The surface this antibody covers on its target, a RiboL-PSP-HEPN domain-containing protein from Alphaproteobacteria, is mostly helical, with the N-terminal tail and a short loop adding to it. It is rich in arginine and lysine, interspersed with acidic, polar and hydrophobic side chains. All structures and binding verdicts here come from computation, not from experiment.

Target sequence: MGRPELVPHLERIDILSQEMQKHIPISLKGVSDFRADLAGLLVVTIVASYESCVKETLISYSFKQSSKFSEYVGRRYDKLNSKIAVNDLCRYCNDFEPSARTKFNNNRKKRKDRINNSLGQDIEKKYQQILDWRHDFAHKALRNTTIEEAIEFHRYAKHVLFAFYDSFNSP

Starting antibody Fv: VH: EVQLQQSGAELVRAGSSVKMSCKASGYTFIVFDMNWVKQRPGQGLEWIGYINPDSGDTKYNEKFKGKTTLTVDKSSSTAYMQLRSLTSEDSAVYFCARDWDTVSSYALGYWGQGTTLTVSS VL: DISMTQGTSSLSARLGDRVTISCRASQDVLDEFNWYQQKPDGTVSLLIYYADVLQSGVPSRFSGSGSGTDYSLTISTLEQEDIATYFCQQTLVFPLTFGGGTKLEIK

Predicted complex (target, then binder):
């Protein structure tokens, strides 16, 4: 399944992380405080990209219904202010139709069970941890992760966004 | 332009070891994992493992653990694979392959030309 | 391990034909699925990742589809340079695993 509306936003995470690793590699000495700050900024960017993915999902779905509806959705969901926790996504599903919520619950469970059984990774905990790191960095100036850890958590957390997208845009 | 230039064909005796190389150019070597893939004649592709050139950390397919050692030389932007205790089952083409430009996927975006290994009795 | 089965090891078609190559995973791979092309000279290239996202520079006649355990690569209008062996791959679970390949020939 292609998710073309999400690709540009996920690519921004790729580009930023690659530039950080290129210029400030893990092996470079004397820069540990700077790397900690970069990890915080990376997490801010990850969450901003996730927010854009949520908006694009809702806009893409609403456009299939009508262009006027998509314009309304674009205005209504313009500022999510990091309200993209799983419970927030469930609320957005309910705002549109009950079948989207049921699909989202099923899609999340399928991805969570499959990845947990194979890799021992809980996608929803990883997703929430990224949101918590962003919150702690932005509001408390806490630097609780590394560039490498944030990238690894993103690898699993993205499946929450795929589950959300597929709940509206399944084939 | 991303290029992966592999060392030349090897003809070696059973029981010996071989070390082949993969020289990278056109990108920042330490940013992307280097993967290795085996292709036996008339057969499909088998993933061997990868190495992170920055940290030196490796991940191996369990089937190749103990058979293979992956290393890098950062200063020359070169990845190496050593195979030990060679048997006829090790006769194959071996590819190095770099991850594609995504941190969330293990797609193999760039491939070397392959190194042919022939193990004689 | 997740096994990847390409049900057809060899396939012949005429220039201009629509060609579909199938691959089945032994378990749901959640679209963590790629297609590769190996030319007769041995050169390997990534065509498609995430089941249906075309790699940069890949002609638009190639497309990927499928979900769960069943995936397909389609060439809408077969061209001479498409003579190659095509491999599927899953990347959800280590070890990463490939299909056995489908060799495409021109009639």

Binder residues carry H: for the heavy chain or L: for the light chain, and target residues have no prefix. Numbering is sequential along each chain, rather than following an antibody scheme. Each mutant is made from the running best, initially the starting design.

Problem: In CDR-H3, H:Thr102 rests against the target's Asp14. What does H:T102P do?

Solution: Predicted binding is far weaker, and the starting design stays. The mutant has no reliably modelled position on the target. Proline restricts the backbone and lacks an amide hydrogen, so it may distort a loop that makes several hydrogen bonds through its main chain.

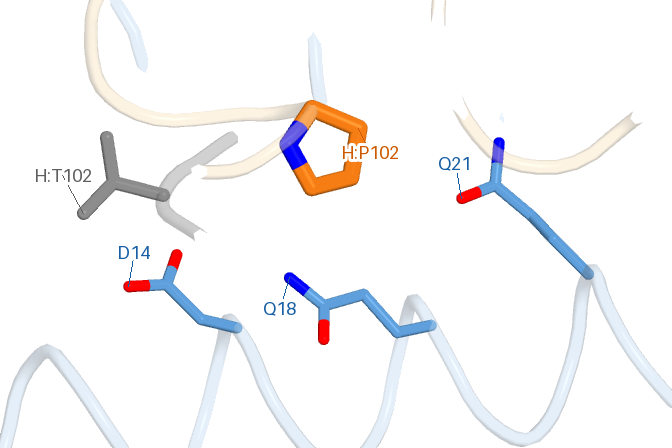
H:T102P overlaid on the earlier pose near Asp14, Gln18 and Gln21, with the old side chain gray, the new one orange and target residues blue. These views use one predicted model apiece and draw its polar contacts as dashes; the discussion ignores those that don't recur across predictions.

Problem: H:Tyr106, also in CDR-H3, lies against Arg155. How does H:Y106R fare?

Solution: The mutant is expected to be a stronger binder and becomes the running best. The arginine sits near Arg155, a pairing of like charges that does not explain the gain. A loop adjustment may contribute: among other shifts, the backbone hydrogen bond to Arg155 passes from H:Ser104 to H:Thr102.

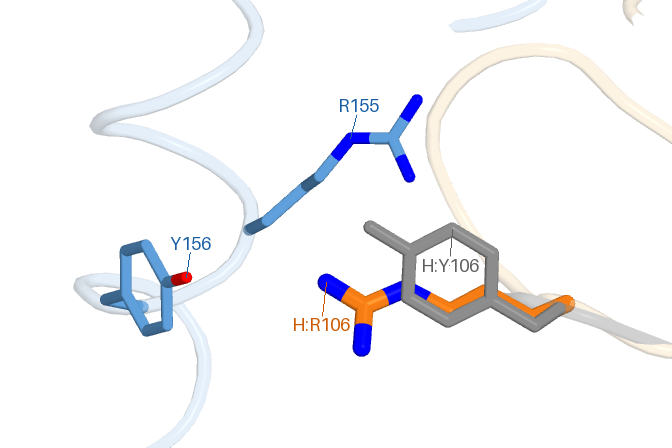
H:Y106R beside the target's Arg155 and Tyr156.

Problem: H:Asp54 in CDR-H2 touches Pro25 and Ile26, and hydrogen-bonds to the Ser27 side chain and the backbone of Ile26 and Ser27. What follows from H:D54I?

Solution: Predicted binding is much weaker, so aspartate stays. No dependable binding arrangement emerges. Isoleucine's side chain cannot accept hydrogen bonds, which suggests that the polar hold on this target loop is an important anchor.

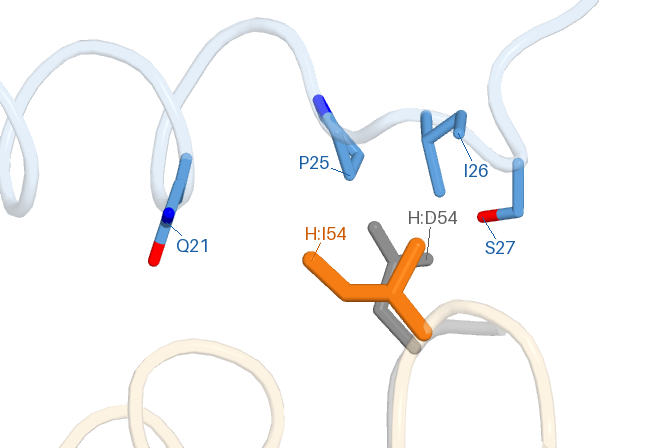
H:D54I overlaid on the earlier pose, with the target's Gln21, Pro25, Ile26 and Ser27.

Problem: L:Asp52 in CDR-L2 contacts Met1 and hydrogen-bonds to the Gly2 backbone. What happens with L:D52Y?

Solution: Predicted binding is stronger, and the substitution is carried forward. Tyrosine gives up the hydrogen bond but lies against both Met1 and Gly2, while the H:Ser104 backbone gains a bond to Asp14. The broad ring probably covers the target's N-terminus better than a small carboxylate does.

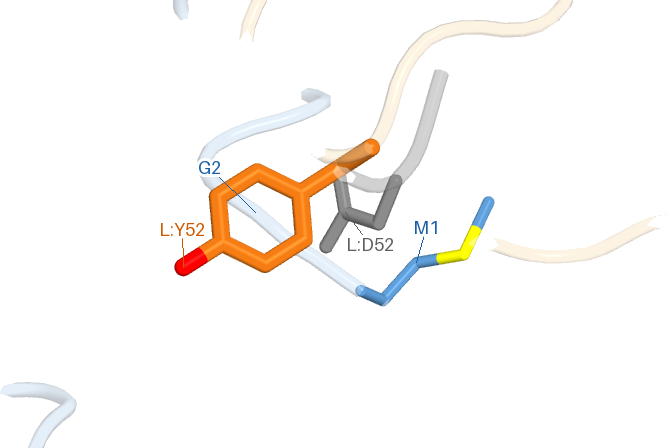
L:D52Y with the target's Met1 and Gly2.

Problem: Nearby, L:Tyr50 only grazes Lys158. What is the effect of L:Y50W?

Solution: This is expected to be a stronger binder, and it takes over as the running best. Tryptophan packs against Leu10 and Lys158, and L:Val53 now meets Val7. The larger ring seems to reach hydrophobic helix surface that tyrosine leaves unused.

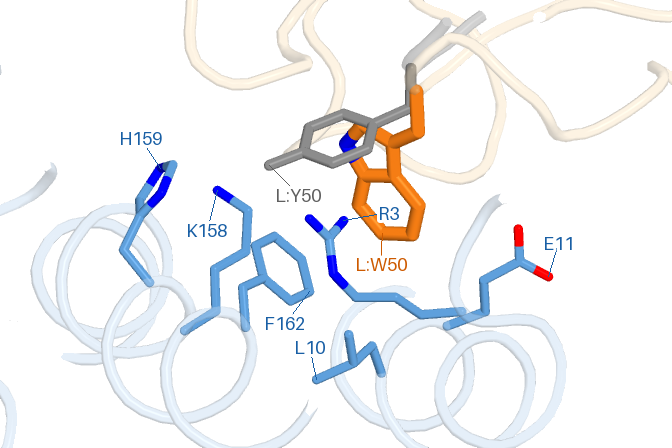
L:Y50W among target residues including Leu10, Glu11 and Lys158.

Problem: H:Trp100 in CDR-H3 has no consistent contact with the target. What does H:W100L change?

Solution: Predicted binding is about the same, and the running best keeps tryptophan. Leucine makes no lasting contact either, so this side chain probably contributes little directly.

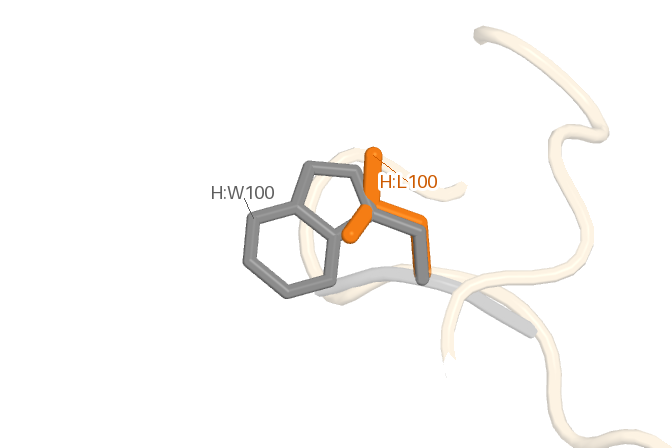
H:W100L, with no target residue near enough to be drawn.

Problem: L:Glu32 in CDR-L1 forms a salt bridge with Lys158 and both touches and hydrogen-bonds to His159. How does L:E32D compare?

Solution: There is little change in predicted binding, and glutamate stays. The shorter aspartate loses those contacts, while CDR-H3 gains backbone hydrogen bonds to Arg155 and Lys158. These may compensate, or the salt bridge may be worth less than it appears.

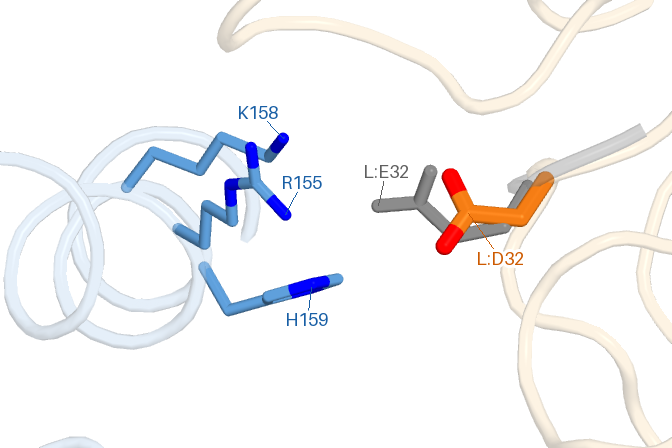
L:E32D near the target's Arg155, Lys158 and His159.

Problem: L:Leu92 in CDR-L3 leans on Arg114. What comes of L:L92Y?

Solution: The mutant is expected to be a much weaker binder and is set aside. The antibody shifts on the target, leaving the tyrosine against Val7 with a backbone hydrogen bond to Gly2. The ring may be too bulky for the original site beside Arg114.

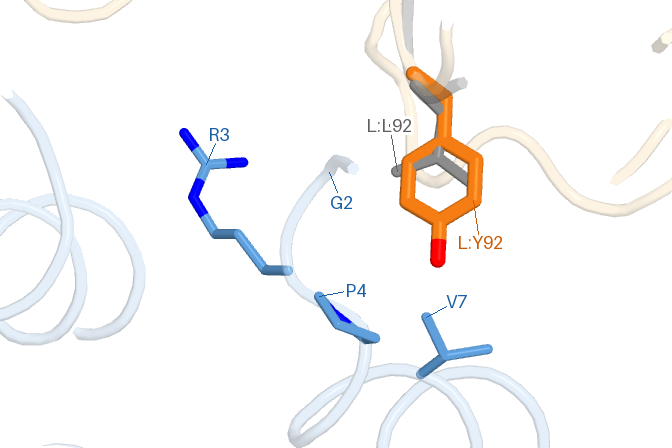
L:L92Y with the target's Gly2, Arg3, Pro4 and Val7, the earlier binder overlaid on the mutant's pose.

Problem: L:Leu30 in CDR-L1 nestles among Arg111, Arg114, Ile115 and His159. Where does L:L30T lead?

Solution: Predicted binding is far weaker, so leucine remains. Threonine still touches both arginines and adds a backbone hydrogen bond to Arg111, but loses Ile115 and His159. New salt bridges from L:Asp28 to Lys110 and L:Asp31 to Arg111 do not rescue it, suggesting that filling this hydrophobic niche matters more than pairing nearby charges.

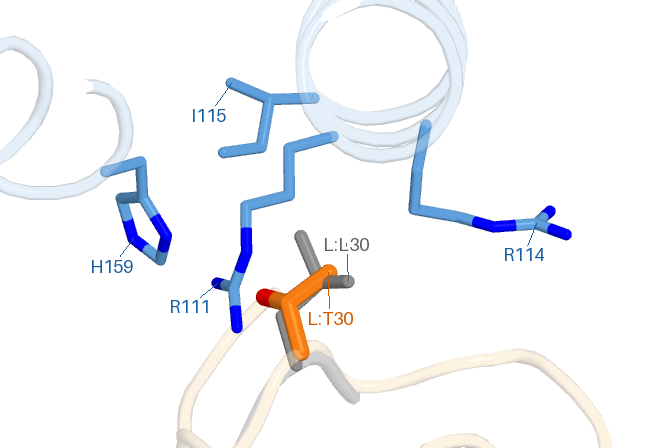
L:L30T amid the target's Arg111, Arg114, Ile115 and His159.

Problem: Back at L:Leu92 and its contact with Arg114, what does L:L92N do?

Solution: A much weaker binder is expected, and the running best stands. The antibody shifts again, and asparagine only brushes Arg114, Ser118 and Leu119. Since both a larger aromatic and a similarly sized polar residue fare badly, the site probably favors leucine's combination of shape and nonpolar surface.

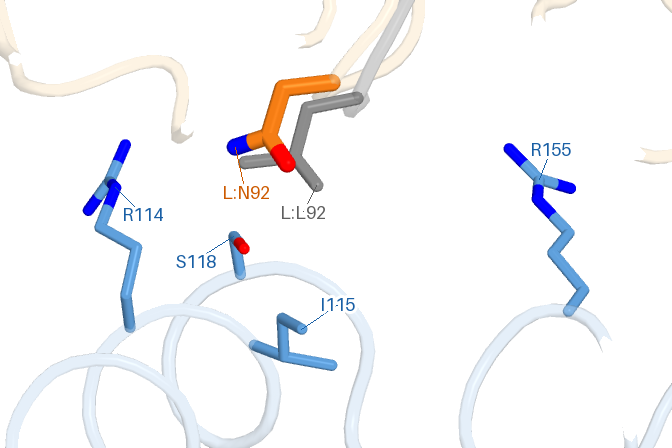
L:L92N near the target's Arg114, Ile115, Ser118 and Arg155.

Problem: H:Phe32 in CDR-H1 sits against Gln18. How does H:F32H turn out?

Solution: Predicted binding is weaker, and phenylalanine is retained. Histidine also touches Gln18, so the contacts alone do not account for the loss. Its smaller, more polar ring may be costlier to remove from water.

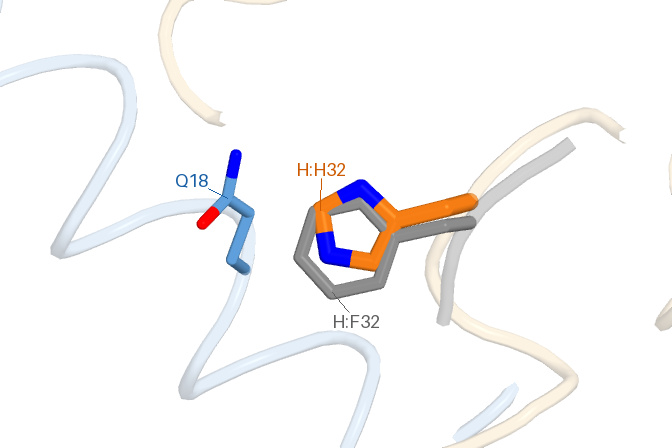
H:F32H beside the target's Gln18.

Problem: H:Asp101 in CDR-H3 hydrogen-bonds to Gln18 through its backbone. What results from H:D101G?

Solution: The mutant is expected to be a stronger binder, and glycine joins the running best. The bond to Gln18 survives, as it needs no side chain. Elsewhere, L:Leu92 gains a backbone bond to Arg155 and L:Glu32 lets go of His159. Glycine may relax the loop or relieve repulsion from Asp14, which lies close to H:Asp101 in an earlier model.

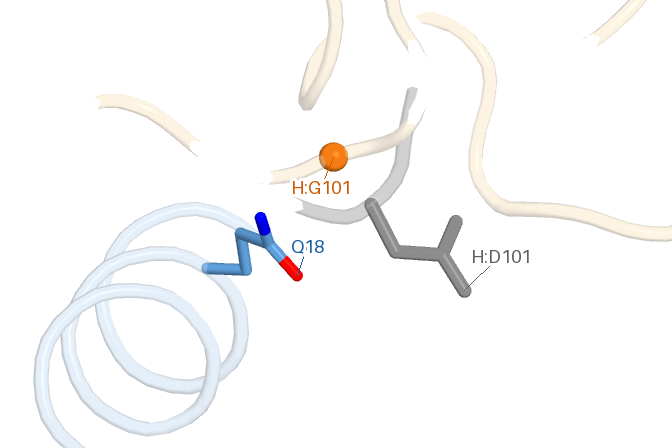
H:D101G next to the target's Gln18.

Problem: L:Tyr52 covers Met1 and Gly2. In this updated background, what does the reversal L:Y52D do?

Solution: Predicted binding is weaker, so tyrosine stays. Aspartate recovers its hydrogen bond to the Gly2 backbone but packs against neither residue. Both directions of the swap suggest that covering the tail is worth more than that bond.

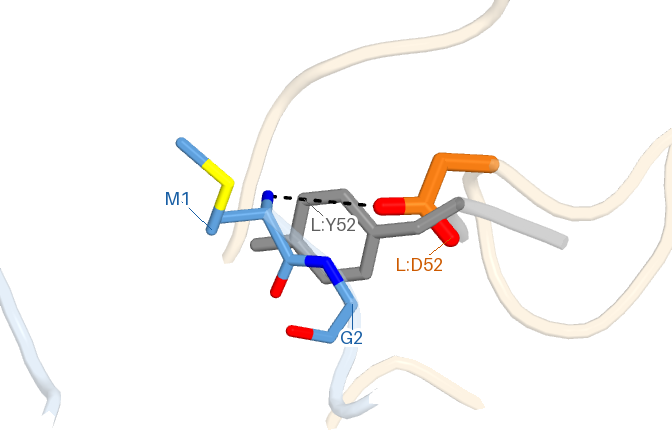
L:Y52D at the target's Met1 and Gly2.

Problem: H:Ser104 in CDR-H3 hydrogen-bonds to Asp14 through both backbone and side chain, and touches Lys158. What about H:S104D?

Solution: This mutant is expected to be a weaker binder and is not kept. Aspartate contacts His154, Arg155 and Lys158, with hydrogen bonds to the first two. However, it trades the bonds to Asp14 for a close approach of two negative charges, which likely outweighs those contacts.

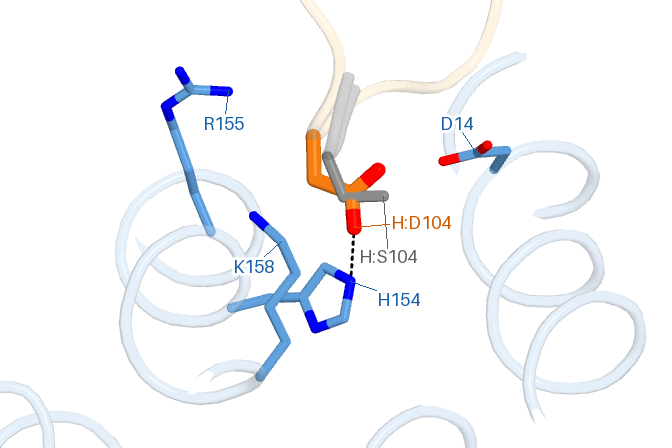
H:S104D with the target's Asp14, His154, Arg155 and Lys158.

Problem: H:Thr28 in CDR-H1 touches Lys22. What happens with H:T28W?

Solution: Predicted binding is essentially unchanged, and threonine stays. Tryptophan meets the same lysine and finds no new partner, so its extra surface probably goes unused.

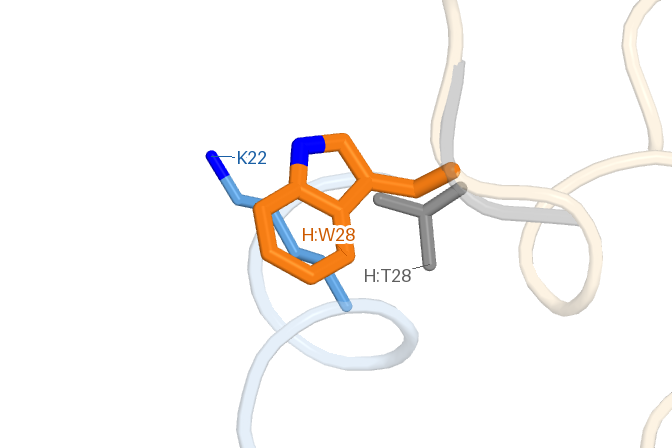
H:T28W beside the target's Lys22.

The overall best design is H:D101G + H:Y106R + L:Y50W + L:D52Y. It is expected to be a far stronger binder than the starting antibody, and its interface is modelled with confidence.

Final sequence: VH: EVQLQQSGAELVRAGSSVKMSCKASGYTFIVFDMNWVKQRPGQGLEWIGYINPDSGDTKYNEKFKGKTTLTVDKSSSTAYMQLRSLTSEDSAVYFCARDWGTVSSRALGYWGQGTTLTVSS VL: DISMTQGTSSLSARLGDRVTISCRASQDVLDEFNWYQQKPDGTVSLLIYWAYVLQSGVPSRFSGSGSGTDYSLTISTLEQEDIATYFCQQTLVFPLTFGGGTKLEIK

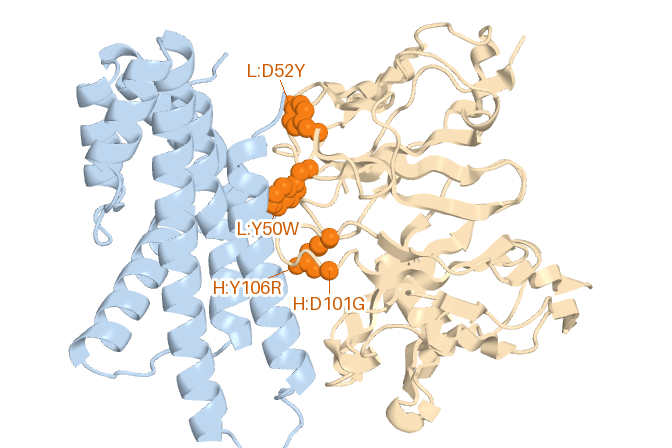
The whole final complex, with the target pale blue, the binder pale orange and the side chains that differ from the start as orange spheres.

What does this target want from a binder? Despite its many charges, the predictions favor well-fitted hydrophobic contact from the light chain. That means large aromatics in CDR-L2, with L:Trp50 against Val7 and Leu10 and L:Tyr52 over Met1 and Gly2. It also means keeping L:Leu30 in the niche by Ile115 and His159, and L:Leu92 against Arg114.

From the heavy chain, the predictions favor a hydrogen-bond acceptor, H:Asp54, facing Ile26 and Ser27, a nonpolar ring, H:Phe32, on Gln18, and a small hydroxyl-bearing residue, H:Ser104, beside Asp14. CDR-H3 binds largely through its backbone and does better with H:Gly101 and H:Arg106, although the arginine's advantage remains unexplained.

The changes to avoid are proline in place of H:Thr102, an acid in place of H:Ser104, a hydrophobic replacement for H:Asp54, polar replacements for H:Phe32 or either leucine, and a bulky ring in place of L:Leu92. The substitutions tried at H:Thr28, H:Trp100 and L:Glu32 make little predicted difference. Added bulk appears most useful where it reaches uncovered target surface while leaving the antibody's position intact.